Target, an Hpt domain-containing protein from Treponema sp.: MTISDAIQKLMPKPEETLERFSGNQEFLEMFVRKFPEDETIPAVREACQGDDWQKILAAVHTLKGTSGNFGFEALFNACSTVVTAIRAQDYDGARANIPNVLSELDTVCNILAQVE

Starting antibody Fv, numbered sequentially along each chain: VH: DVQLQESGPSLVKPSQTLSLTCSVTGDFDGNPMWSWIRKFPGNRLEYMGFVFSPTFKFYNPSLKSRISITRDTSKNQYYLDLNSVTTEDTATYYCANFQLTYWGQGTLVTVSA VL: DIVLTQSPATLSVTPGNSVSLSCRASQSVSNRLHWYQQKSHESPRLLIKYATTSVSGIPSRFSGSGSGTDFTLSINSVETEDFGMYFCQQHFILFLTFGGGTKLEIK

Structure prediction before any mutation:
């Protein structure tokens, strides 16, 4: 698929996302292509396998920020749920929602892997 | 509203590392990309670069060997390290978002023996 | 690098008069040219984005025009609070650059 098709699938509000990249479509496309290569991704997967909640918080909060900049709303919301739960010391709630973070992350990465 | 505040030493000796912190408060969406800019005596502005993540960064080519921009998203703090400074690095240093719509107040750093 | 050349370097004006400030780019930057005001001991403030778009909260006496390589910031009926430095800035490429500035001062 084209990068434009992927952006359309992943970004419900593409005009708002574009503004975060100074209205420059070439910036947006360049950075979105690099997202699957971001070291944040393996850091989240590794941290979420363990019980170190400060490590999980740091990794998922970083992914929340990256997903927010790109307007990946489903991934952003999944990350936000886990971050909020950890900050409230609701570790059972955080653990219950980590699969949603990993699933939404896989969805974004799989779509971007299909980009020519 | 977003508010940015630069902090760090006002005087640095030549050959040392200049280290500054940008503290960000207020209502912002996600984890915005933050930049450093400096203004030299004589009113010339120079973009230094930004870092969003380990794979999303840009450094001004003239600074690339000396500059590091890092972050602690849990503290909403962003850091500038500029190695091997000379008197030519004397400037007012600003942090700002990627679009340059929010700026800190700036901090004057003097490089002098 | 994209070089932005601002002229004049200094512009003296009596309050109430109108002025125009010029910014020329060494290559086309499309509409990705922005204007900033910086008063003494203050941070830069965005006035005009994308060459012509007024920023919320900026007085209507400020307007921008141009595209490509030649850009103008116009200030109709200059007020005493308008004195200071004015910079153009391009973000057409990741290595964003600023013009050298125009100092607007009281005549």
């Amino acid at each position: 698929m084209t990068i434009s098709d992927a952006i359309q699938k992943l970004m419900p509000k593409p005009e708002e996302t574009l503004e975060r990249f100074s209205g420059n479509q070439e910036f947006l496309e360049m950075f979105v292509r690099k997202f699957p290569e971001d070291e944040t991704i393996p850091a989240v997967r590794e941290a979420c396998q363990g019980d170190d909640w400060q490590k999980i918080l740091a990794a998922v909060h970083t992914l929340k920020g990256t997903s927010g900049n790109f307007g990946f709303e489903a991934l952003f919301n999944a990350c936000s749920t886990v971050v909020t739960a950890i900050r409230a010391q609701d570790y059972d709630g955080a653990r219950a929602n980590i699969p949603n973070v990993l699933s939404e992350l896989d969805t974004v990465c799989n779509i971007l892997a299909q980009v020519e | 509203d977003v508010q940015l505040q630069e902090s760090g030493p006002s005087l640095v000796k030549p050959s040392q590392t200049l280290s500054l912190t940008c503290s960000v408060t207020g209502d912002f969406d996600g984890n915005p990309m933050w930049s450093w800019i400096r203004k030299f005596p004589g009113n010339r502005l120079e973009y230094m670069g930004f870092v969003f993540s380990p794979t999303f960064k840009f450094y001004n080519p003239s600074l690339k060997s000396r500059i590091s921009i890092t972050r602690d998203t849990s503290k909403n703090q962003y850091y500038l390290d500029l190695n091997s400074v000379t008197t030519e690095d004397t400037a007012t240093y600003y942090c700002a978002n990627f679009q340059l719509t929010y700026w800190g107040q700036g901090t004057l750093v003097t490089v002098s023996a | 690098d994209i070089v932005l050349t601002q002229s004049p370097a200094t512009l003296s004006v009596t309050p109430g008069n109108s002025v125009s400030l010029s910014c020329r780019a060494s290559q086309s930057v499309s509409n990705r040219l922005h204007w900033y005001q910086q008063k003494s001991h203050e941070s830069p403030r965005l006035l005009i984005k994308y060459a012509t778009t007024s920023v919320s909260g900026i007085p209507s006496r400020f307007s921008g025009s141009g595209s490509g390589t030649d850009f103008t910031l116009s200030i109709n009926s200059v007020e005493t609070e308008d004195f200071g430095m004015y910079f153009c800035q391009q973000h057409f490429i990741l290595f964003l650059t600023f013009g050298g500035g125009t100092k607007l001062e009281i005549k």

All structures and outcomes here are computed predictions, untested by experiment.

## Design 1

With glutamate in place of VH Gly30 and tyrosine in place of VH Phe98, does the antibody bind more tightly?

Prediction: No, binding is weaker, so the starting antibody remains the working design. VH Glu30 only grazes target Arg20, and VH Tyr98 packs against target Phe21 and Phe27 as phenylalanine did. Neither added polar group finds a firm partner.

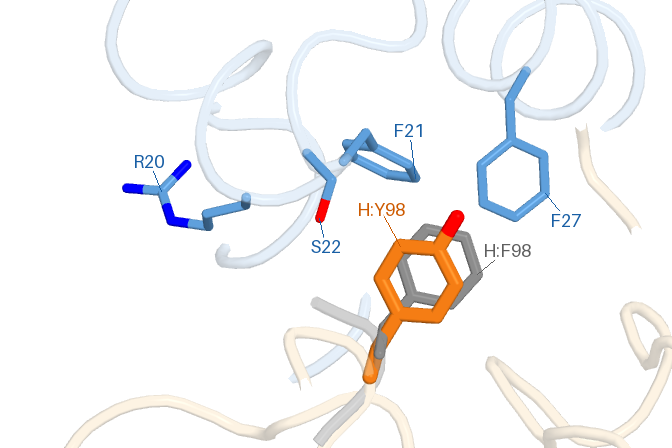
Tyrosine (orange) in place of VH Phe98 (gray), with target Phe21 and Phe27 (blue). Dashes in these pictures mark polar contacts in a single prediction; the text counts only contacts that most of the models share.

## Design 2

Help, hindrance or neither: phenylalanine in place of VH Pro32, glycine in place of VH Met33, valine in place of VH Phe50 and arginine in place of VL Lys49?

Prediction: A hindrance, and all are dropped. VH Phe32 reaches target Arg20 and Asn69, and VL Arg49 preserves the salt bridge to target Glu19. But shrinking VH Met33 and Phe50 removes their packing against target Phe21 and Phe31, plausibly leaving those hydrophobic rings less covered.

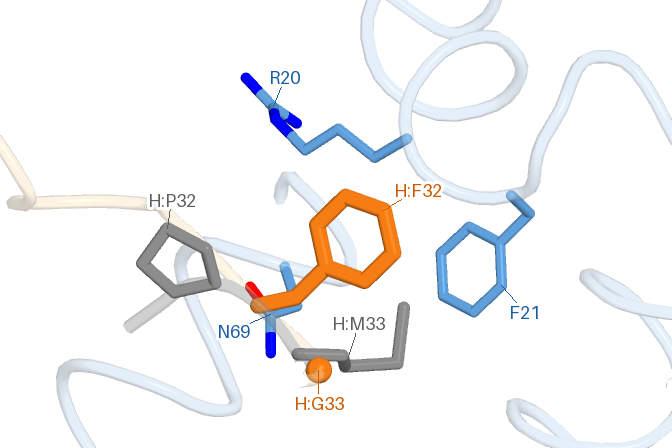
Phenylalanine and glycine in place of VH Pro32 and Met33, with target Arg20, Phe21 and Asn69.

## Design 3

What happens to binding with glycine in place of VH Phe56 and tyrosine in place of VH Phe98?

Prediction: It likely stays put, and neither is kept. Glycine gives up packing against target Phe31 and Lys34, while tyrosine trades target Phe27 for Ser22. New contacts from VH residues 52 to 54 may compensate.

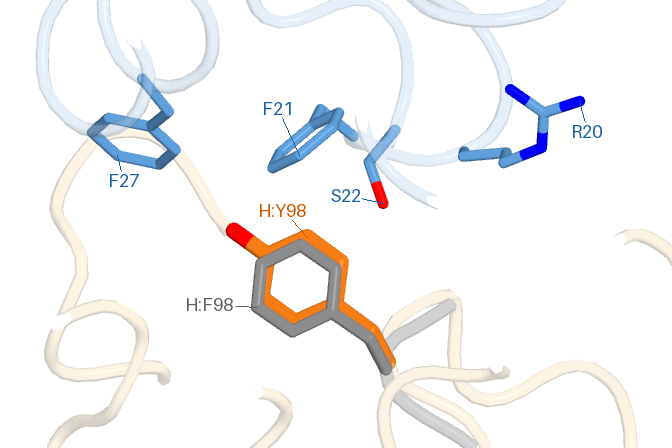
Tyrosine in place of VH Phe98, with target Phe21, Ser22 and Phe27.

## Design 4

How would you rate serine in place of VL His91 and proline in place of VL Phe95?

Prediction: Harmful, most likely, so both are dropped. Serine hydrogen-bonds to the backbone of target Ser22 but lacks histidine's reach to target Phe27. VL position 95 has no lasting target contact either way, so any effect there is presumably indirect.

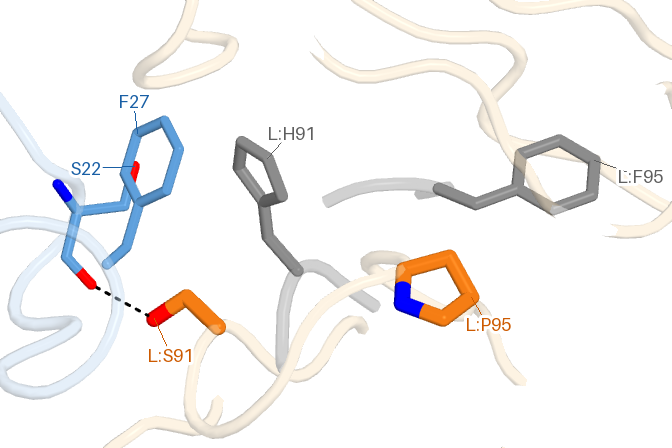
Serine and proline in place of VL His91 and Phe95, with target Ser22 and Phe27.

## Design 5

Are tryptophan in place of VH Phe52, tyrosine in place of VH Phe98, lysine in place of VL Arg32 and arginine in place of VL Tyr50 tolerated?

Prediction: No, affinity is lost, and the working design stands. Tryptophan reaches target Phe21, Asn69 and Phe70, and VL Arg50 pairs with target Glu19. However, the antibody shifts, VH position 98 loses its aromatic packing, and VL position 32 loses its hydrogen bond to target Gly23.

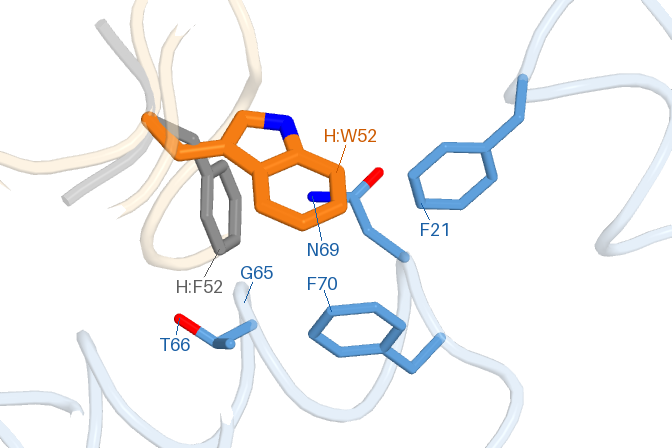
Tryptophan in place of VH Phe52, with target Phe21, Asn69 and Phe70.

## Design 6

Does binding tighten with tryptophan in place of VH Phe52, isoleucine in place of VH Phe56 and proline in place of VL Leu94?

Prediction: No, it weakens, and none is kept. All three positions retain their partners, and tryptophan adds target Phe31 and Phe70. Apart from a lost hydrogen bond between VL Tyr50 and target Glu19, the contacts offer little explanation.

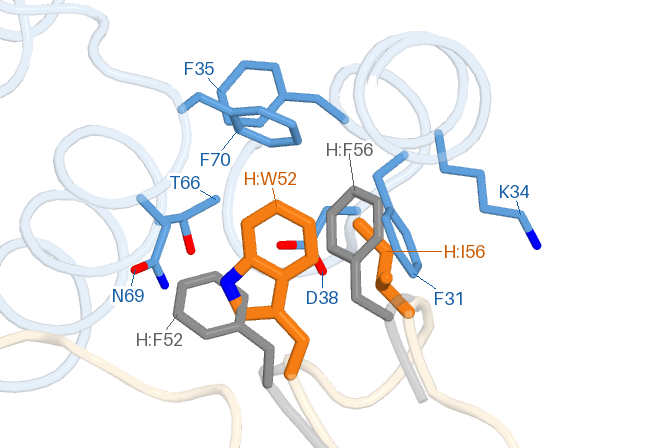
Tryptophan and isoleucine in place of VH Phe52 and Phe56, with target Phe31, Lys34 and Phe70.

## Design 7

What is your verdict on asparagine in place of VH Asp29 and lysine in place of VH Phe52?

Prediction: A large hindrance, and both are discarded. VH position 29 loses only glancing contacts. Lysine swaps packing against target Thr66 for a hydrogen bond to it and a salt bridge to target Asp38. Burying a charge where a ring sat may cost more than those bonds repay.

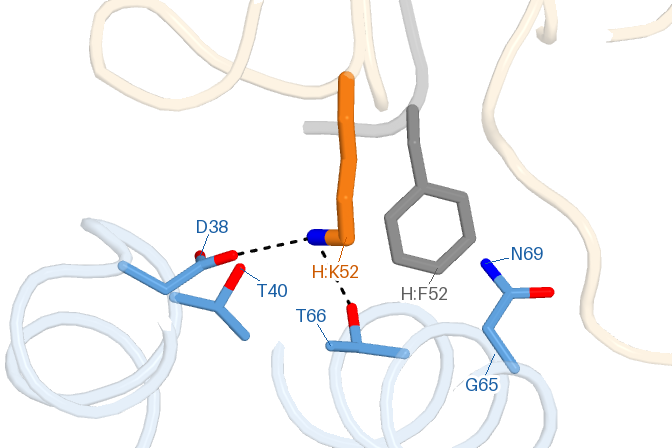
Lysine in place of VH Phe52, with target Asp38 and Thr66.

## Design 8

What becomes of binding with arginine in place of VH Gly30, alanine in place of VH Pro32 and alanine in place of VL His91?

Prediction: It likely goes up, and all three enter the working design. In CDR-H1, where glycine offered almost nothing, arginine forms a salt bridge with target Glu73 and lies against target Gly68, Phe76 and, despite their shared charge, Arg20. VH Ala32 and VL Ala91 make backbone hydrogen bonds to target Asn69 and Asn24 respectively, and VH Asp29 gains a salt bridge to target Lys64. Together these probably outweigh histidine's lost contacts.

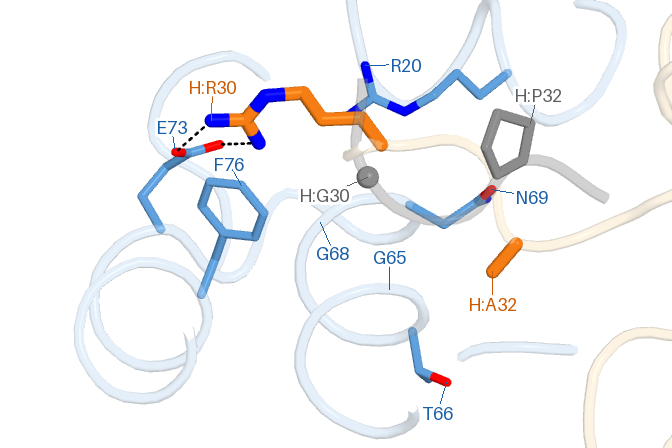
Arginine and alanine in place of VH Gly30 and Pro32, with target Asn69, Glu73 and Phe76.

## Design 9

How do you rate asparagine in place of both VH Asp29 and VH Phe56, leucine in place of VH Phe98 and histidine in place of VL Tyr50?

Prediction: Harmful, most likely, so none carries forward. Neutral VH Asn29 cannot sustain the salt bridge to target Lys64, leucine loses the ring's packing against target Phe21, Phe27 and Phe31, and histidine lets go of target Glu19. Any of these could contribute.

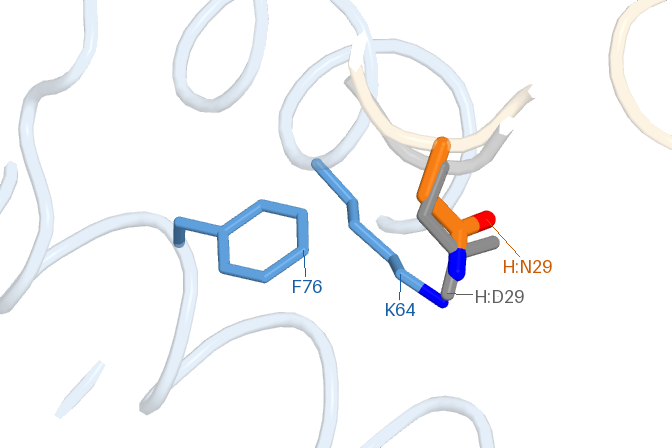
Asparagine in place of VH Asp29, with target Lys64 and Phe76.

## Design 10

Are serine in place of VH Pro54 and leucine in place of VL Arg32 tolerated without loss of affinity?

Prediction: Yes, affinity even improves, and both join the working design. Where proline only brushed the target, serine hydrogen-bonds to target Glu39 through side chain and backbone, offering donors that proline lacks. Leucine keeps the packing against target Asn24 and extends it to Gly23.

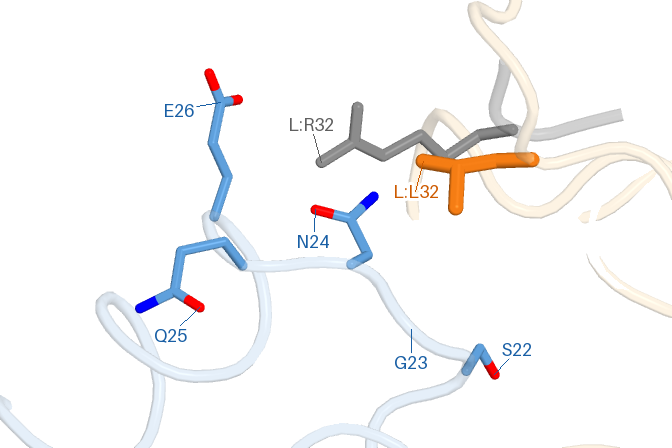
Leucine in place of VL Arg32, with target Gly23 and Asn24.

## Design 11

Is binding tighter with histidine in place of VH Phe98, phenylalanine in place of VL His34 and arginine in place of VL Tyr50?

Prediction: No, it is essentially unchanged, and none is adopted. Histidine loosens contact with target Phe21 and Phe27. VL Phe34 now rests against target Ser22, and arginine exchanges tyrosine's contacts for a salt bridge to target Glu19, perhaps balancing the loss.

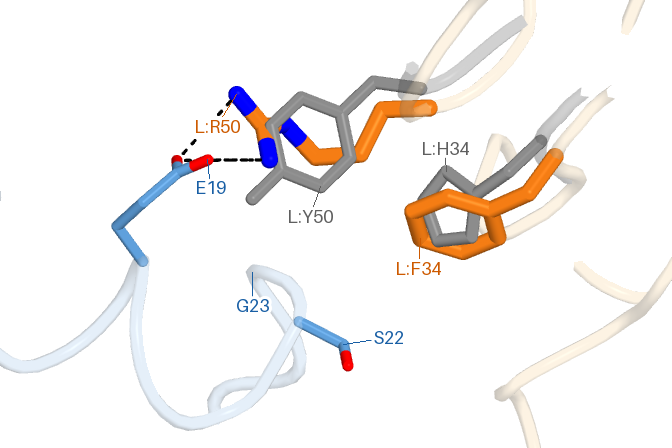
Arginine and phenylalanine in place of VL Tyr50 and His34, with target Glu19 and Ser22.

## Design 12

Do serine in place of VH Ala32, histidine in place of VH Ser53 and valine in place of VL Leu94 help, hinder or neither?

Prediction: They hinder, and are set aside. Serine adds a hydrogen bond to target Gly65, while histidine trades one with target Glu39 for one with Thr40. The shorter valine keeps target Phe27 but misses Met30 and Phe31, a plausible cost.

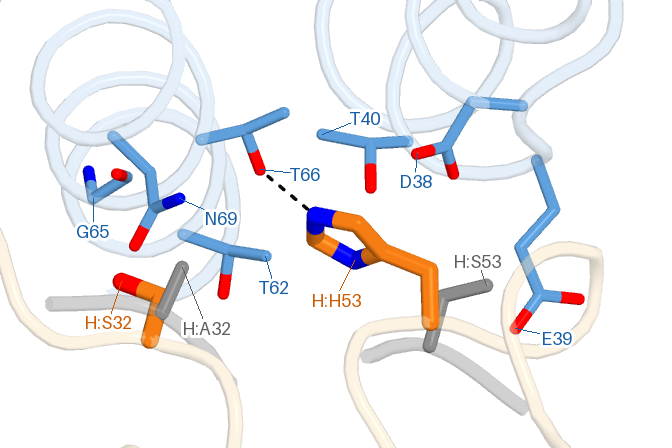
Serine and histidine in place of VH Ala32 and Ser53, with target Glu39, Thr40 and Gly65.

## Design 13

What happens to binding with leucine in place of VH Asn31, phenylalanine in place of VH Met33, valine in place of VH Thr55 and serine in place of VH Gln99?

Prediction: It likely goes up, and the working design takes all four. Leucine settles against target Arg20, which serine vacates, and phenylalanine holds target Phe21 but not Phe31. Valine exchanges a hydrogen bond to target Glu39 for packing along target Lys34, Glu37 and Asp38. Even charged residues offer carbon surfaces to pack against, which may explain the gain, though no single mutation can be credited.

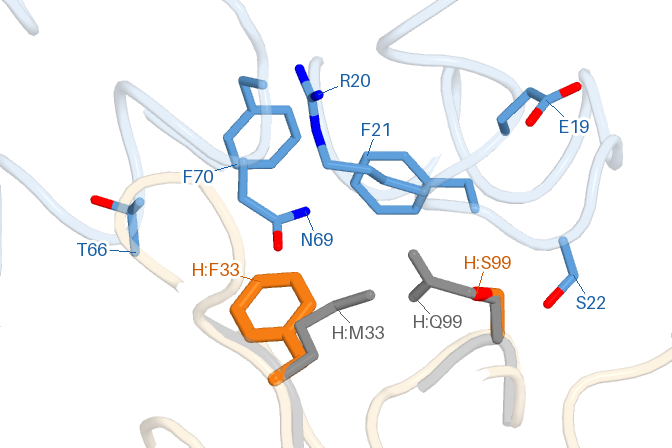
Phenylalanine and serine in place of VH Met33 and Gln99, with target Arg20, Phe21 and Ser22.

## Design 14

How would you rate proline in place of VH Leu31 and aspartate in place of VH Phe98?

Prediction: Very harmful, most likely, and neither stays. Proline gains a backbone hydrogen bond to target Asn69 but leaves target Arg20. Aspartate abandons target Phe21, Phe27 and Phe31, an oily cluster that probably suits a small charged group poorly.

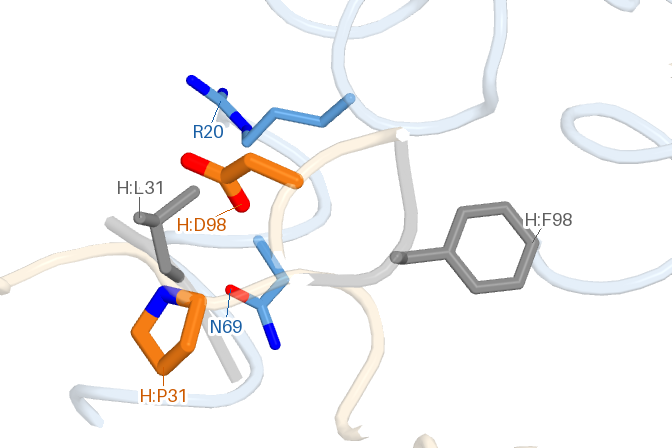
Aspartate and proline in place of VH Phe98 and Leu31, with target Arg20 and Asn69 and the old binder overlaid on the new pose.

## Design 15

Does affinity survive methionine in place of VH Phe56 and arginine in place of VL Leu94?

Prediction: No, some is lost, and the working design stands. Methionine keeps most of the ring's partners but misses target Phe35. Arginine loses target Phe31 and brings a charge to target Phe27 and Met30, which probably prefer leucine.

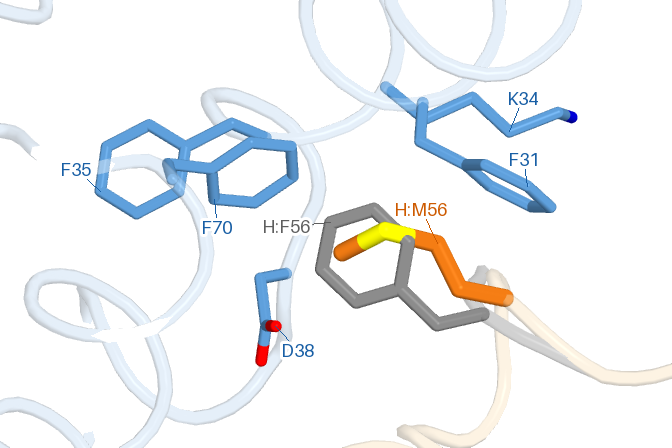
Methionine in place of VH Phe56, with target Phe31, Phe35 and Phe70.

## Design 16

With isoleucine in place of both VH Phe56 and VH Ser99, and arginine in place of VL Leu94, is binding tighter?

Prediction: No, it is weaker, and none is kept. VH Ile99 adds contact with target Arg20, but VH Ile56 loses target Phe35, Asp38 and Phe70, and arginine retains only target Phe27. Thinner hydrophobic packing is a likely cause.

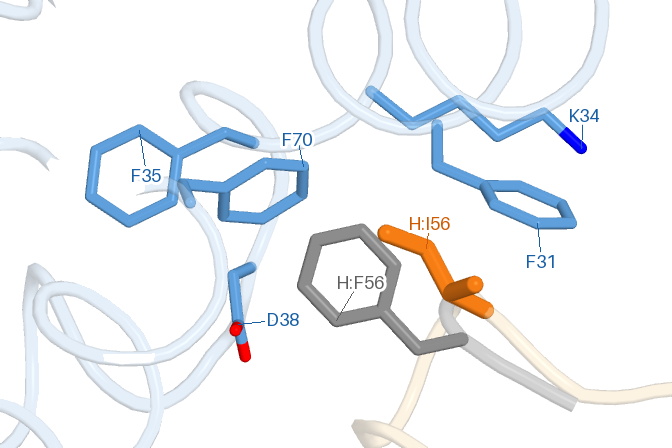
Isoleucine in place of VH Phe56, with target Phe35, Asp38 and Phe70.

## What the predictions favor

Design 13 is the best overall, carrying the mutations of designs 8, 10 and 13, and is predicted to bind far better than the start: VH: DVQLQESGPSLVKPSQTLSLTCSVTGDFDRLAFWSWIRKFPGNRLEYMGFVFSSVFKFYNPSLKSRISITRDTSKNQYYLDLNSVTTEDTATYYCANFSLTYWGQGTLVTVSA VL: DIVLTQSPATLSVTPGNSVSLSCRASQSVSNLLHWYQQKSHESPRLLIKYATTSVSGIPSRFSGSGSGTDFTLSINSVETEDFGMYFCQQAFILFLTFGGGTKLEIK

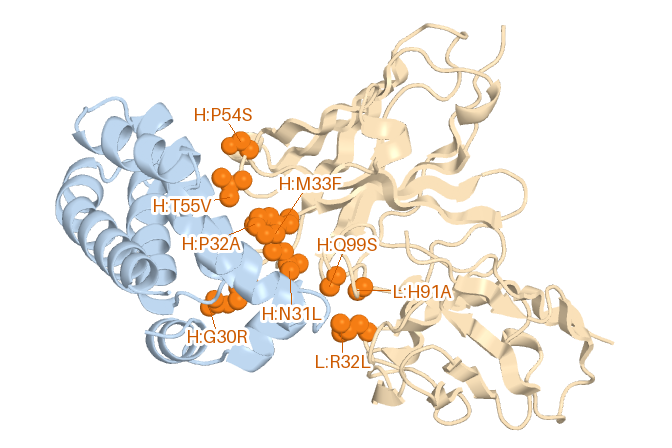
The final complex, target pale blue and binder pale orange, with mutated side chains as orange spheres.

The predictions favor hydrophobic cover for target Phe21, Phe27, Met30 and Phe31, supplied by phenylalanines at VH 33, 50, 56 and 98 and leucine at VL 94, with VH Phe52 against target Thr66.

Around that core they favor matched polar partners: VH Asp29 for target Lys64, VH Arg30 for target Glu73, VH Ser53 and Ser54 for target Asp38 and Glu39, and VL Lys49 for target Glu19. Alanines at VH 32 and VL 91 make backbone hydrogen bonds, while aliphatic side chains at VH 31, VH 55 and VL 32 extend the packing.

They disfavor charge at VH 52, VH 98 or VL 94, and shrinking the side chains at VH 33, VH 50 or VL 94. Because the mutations come in groups, each preference is an inference, and lost packing at VH 56 or 98 can apparently be offset elsewhere.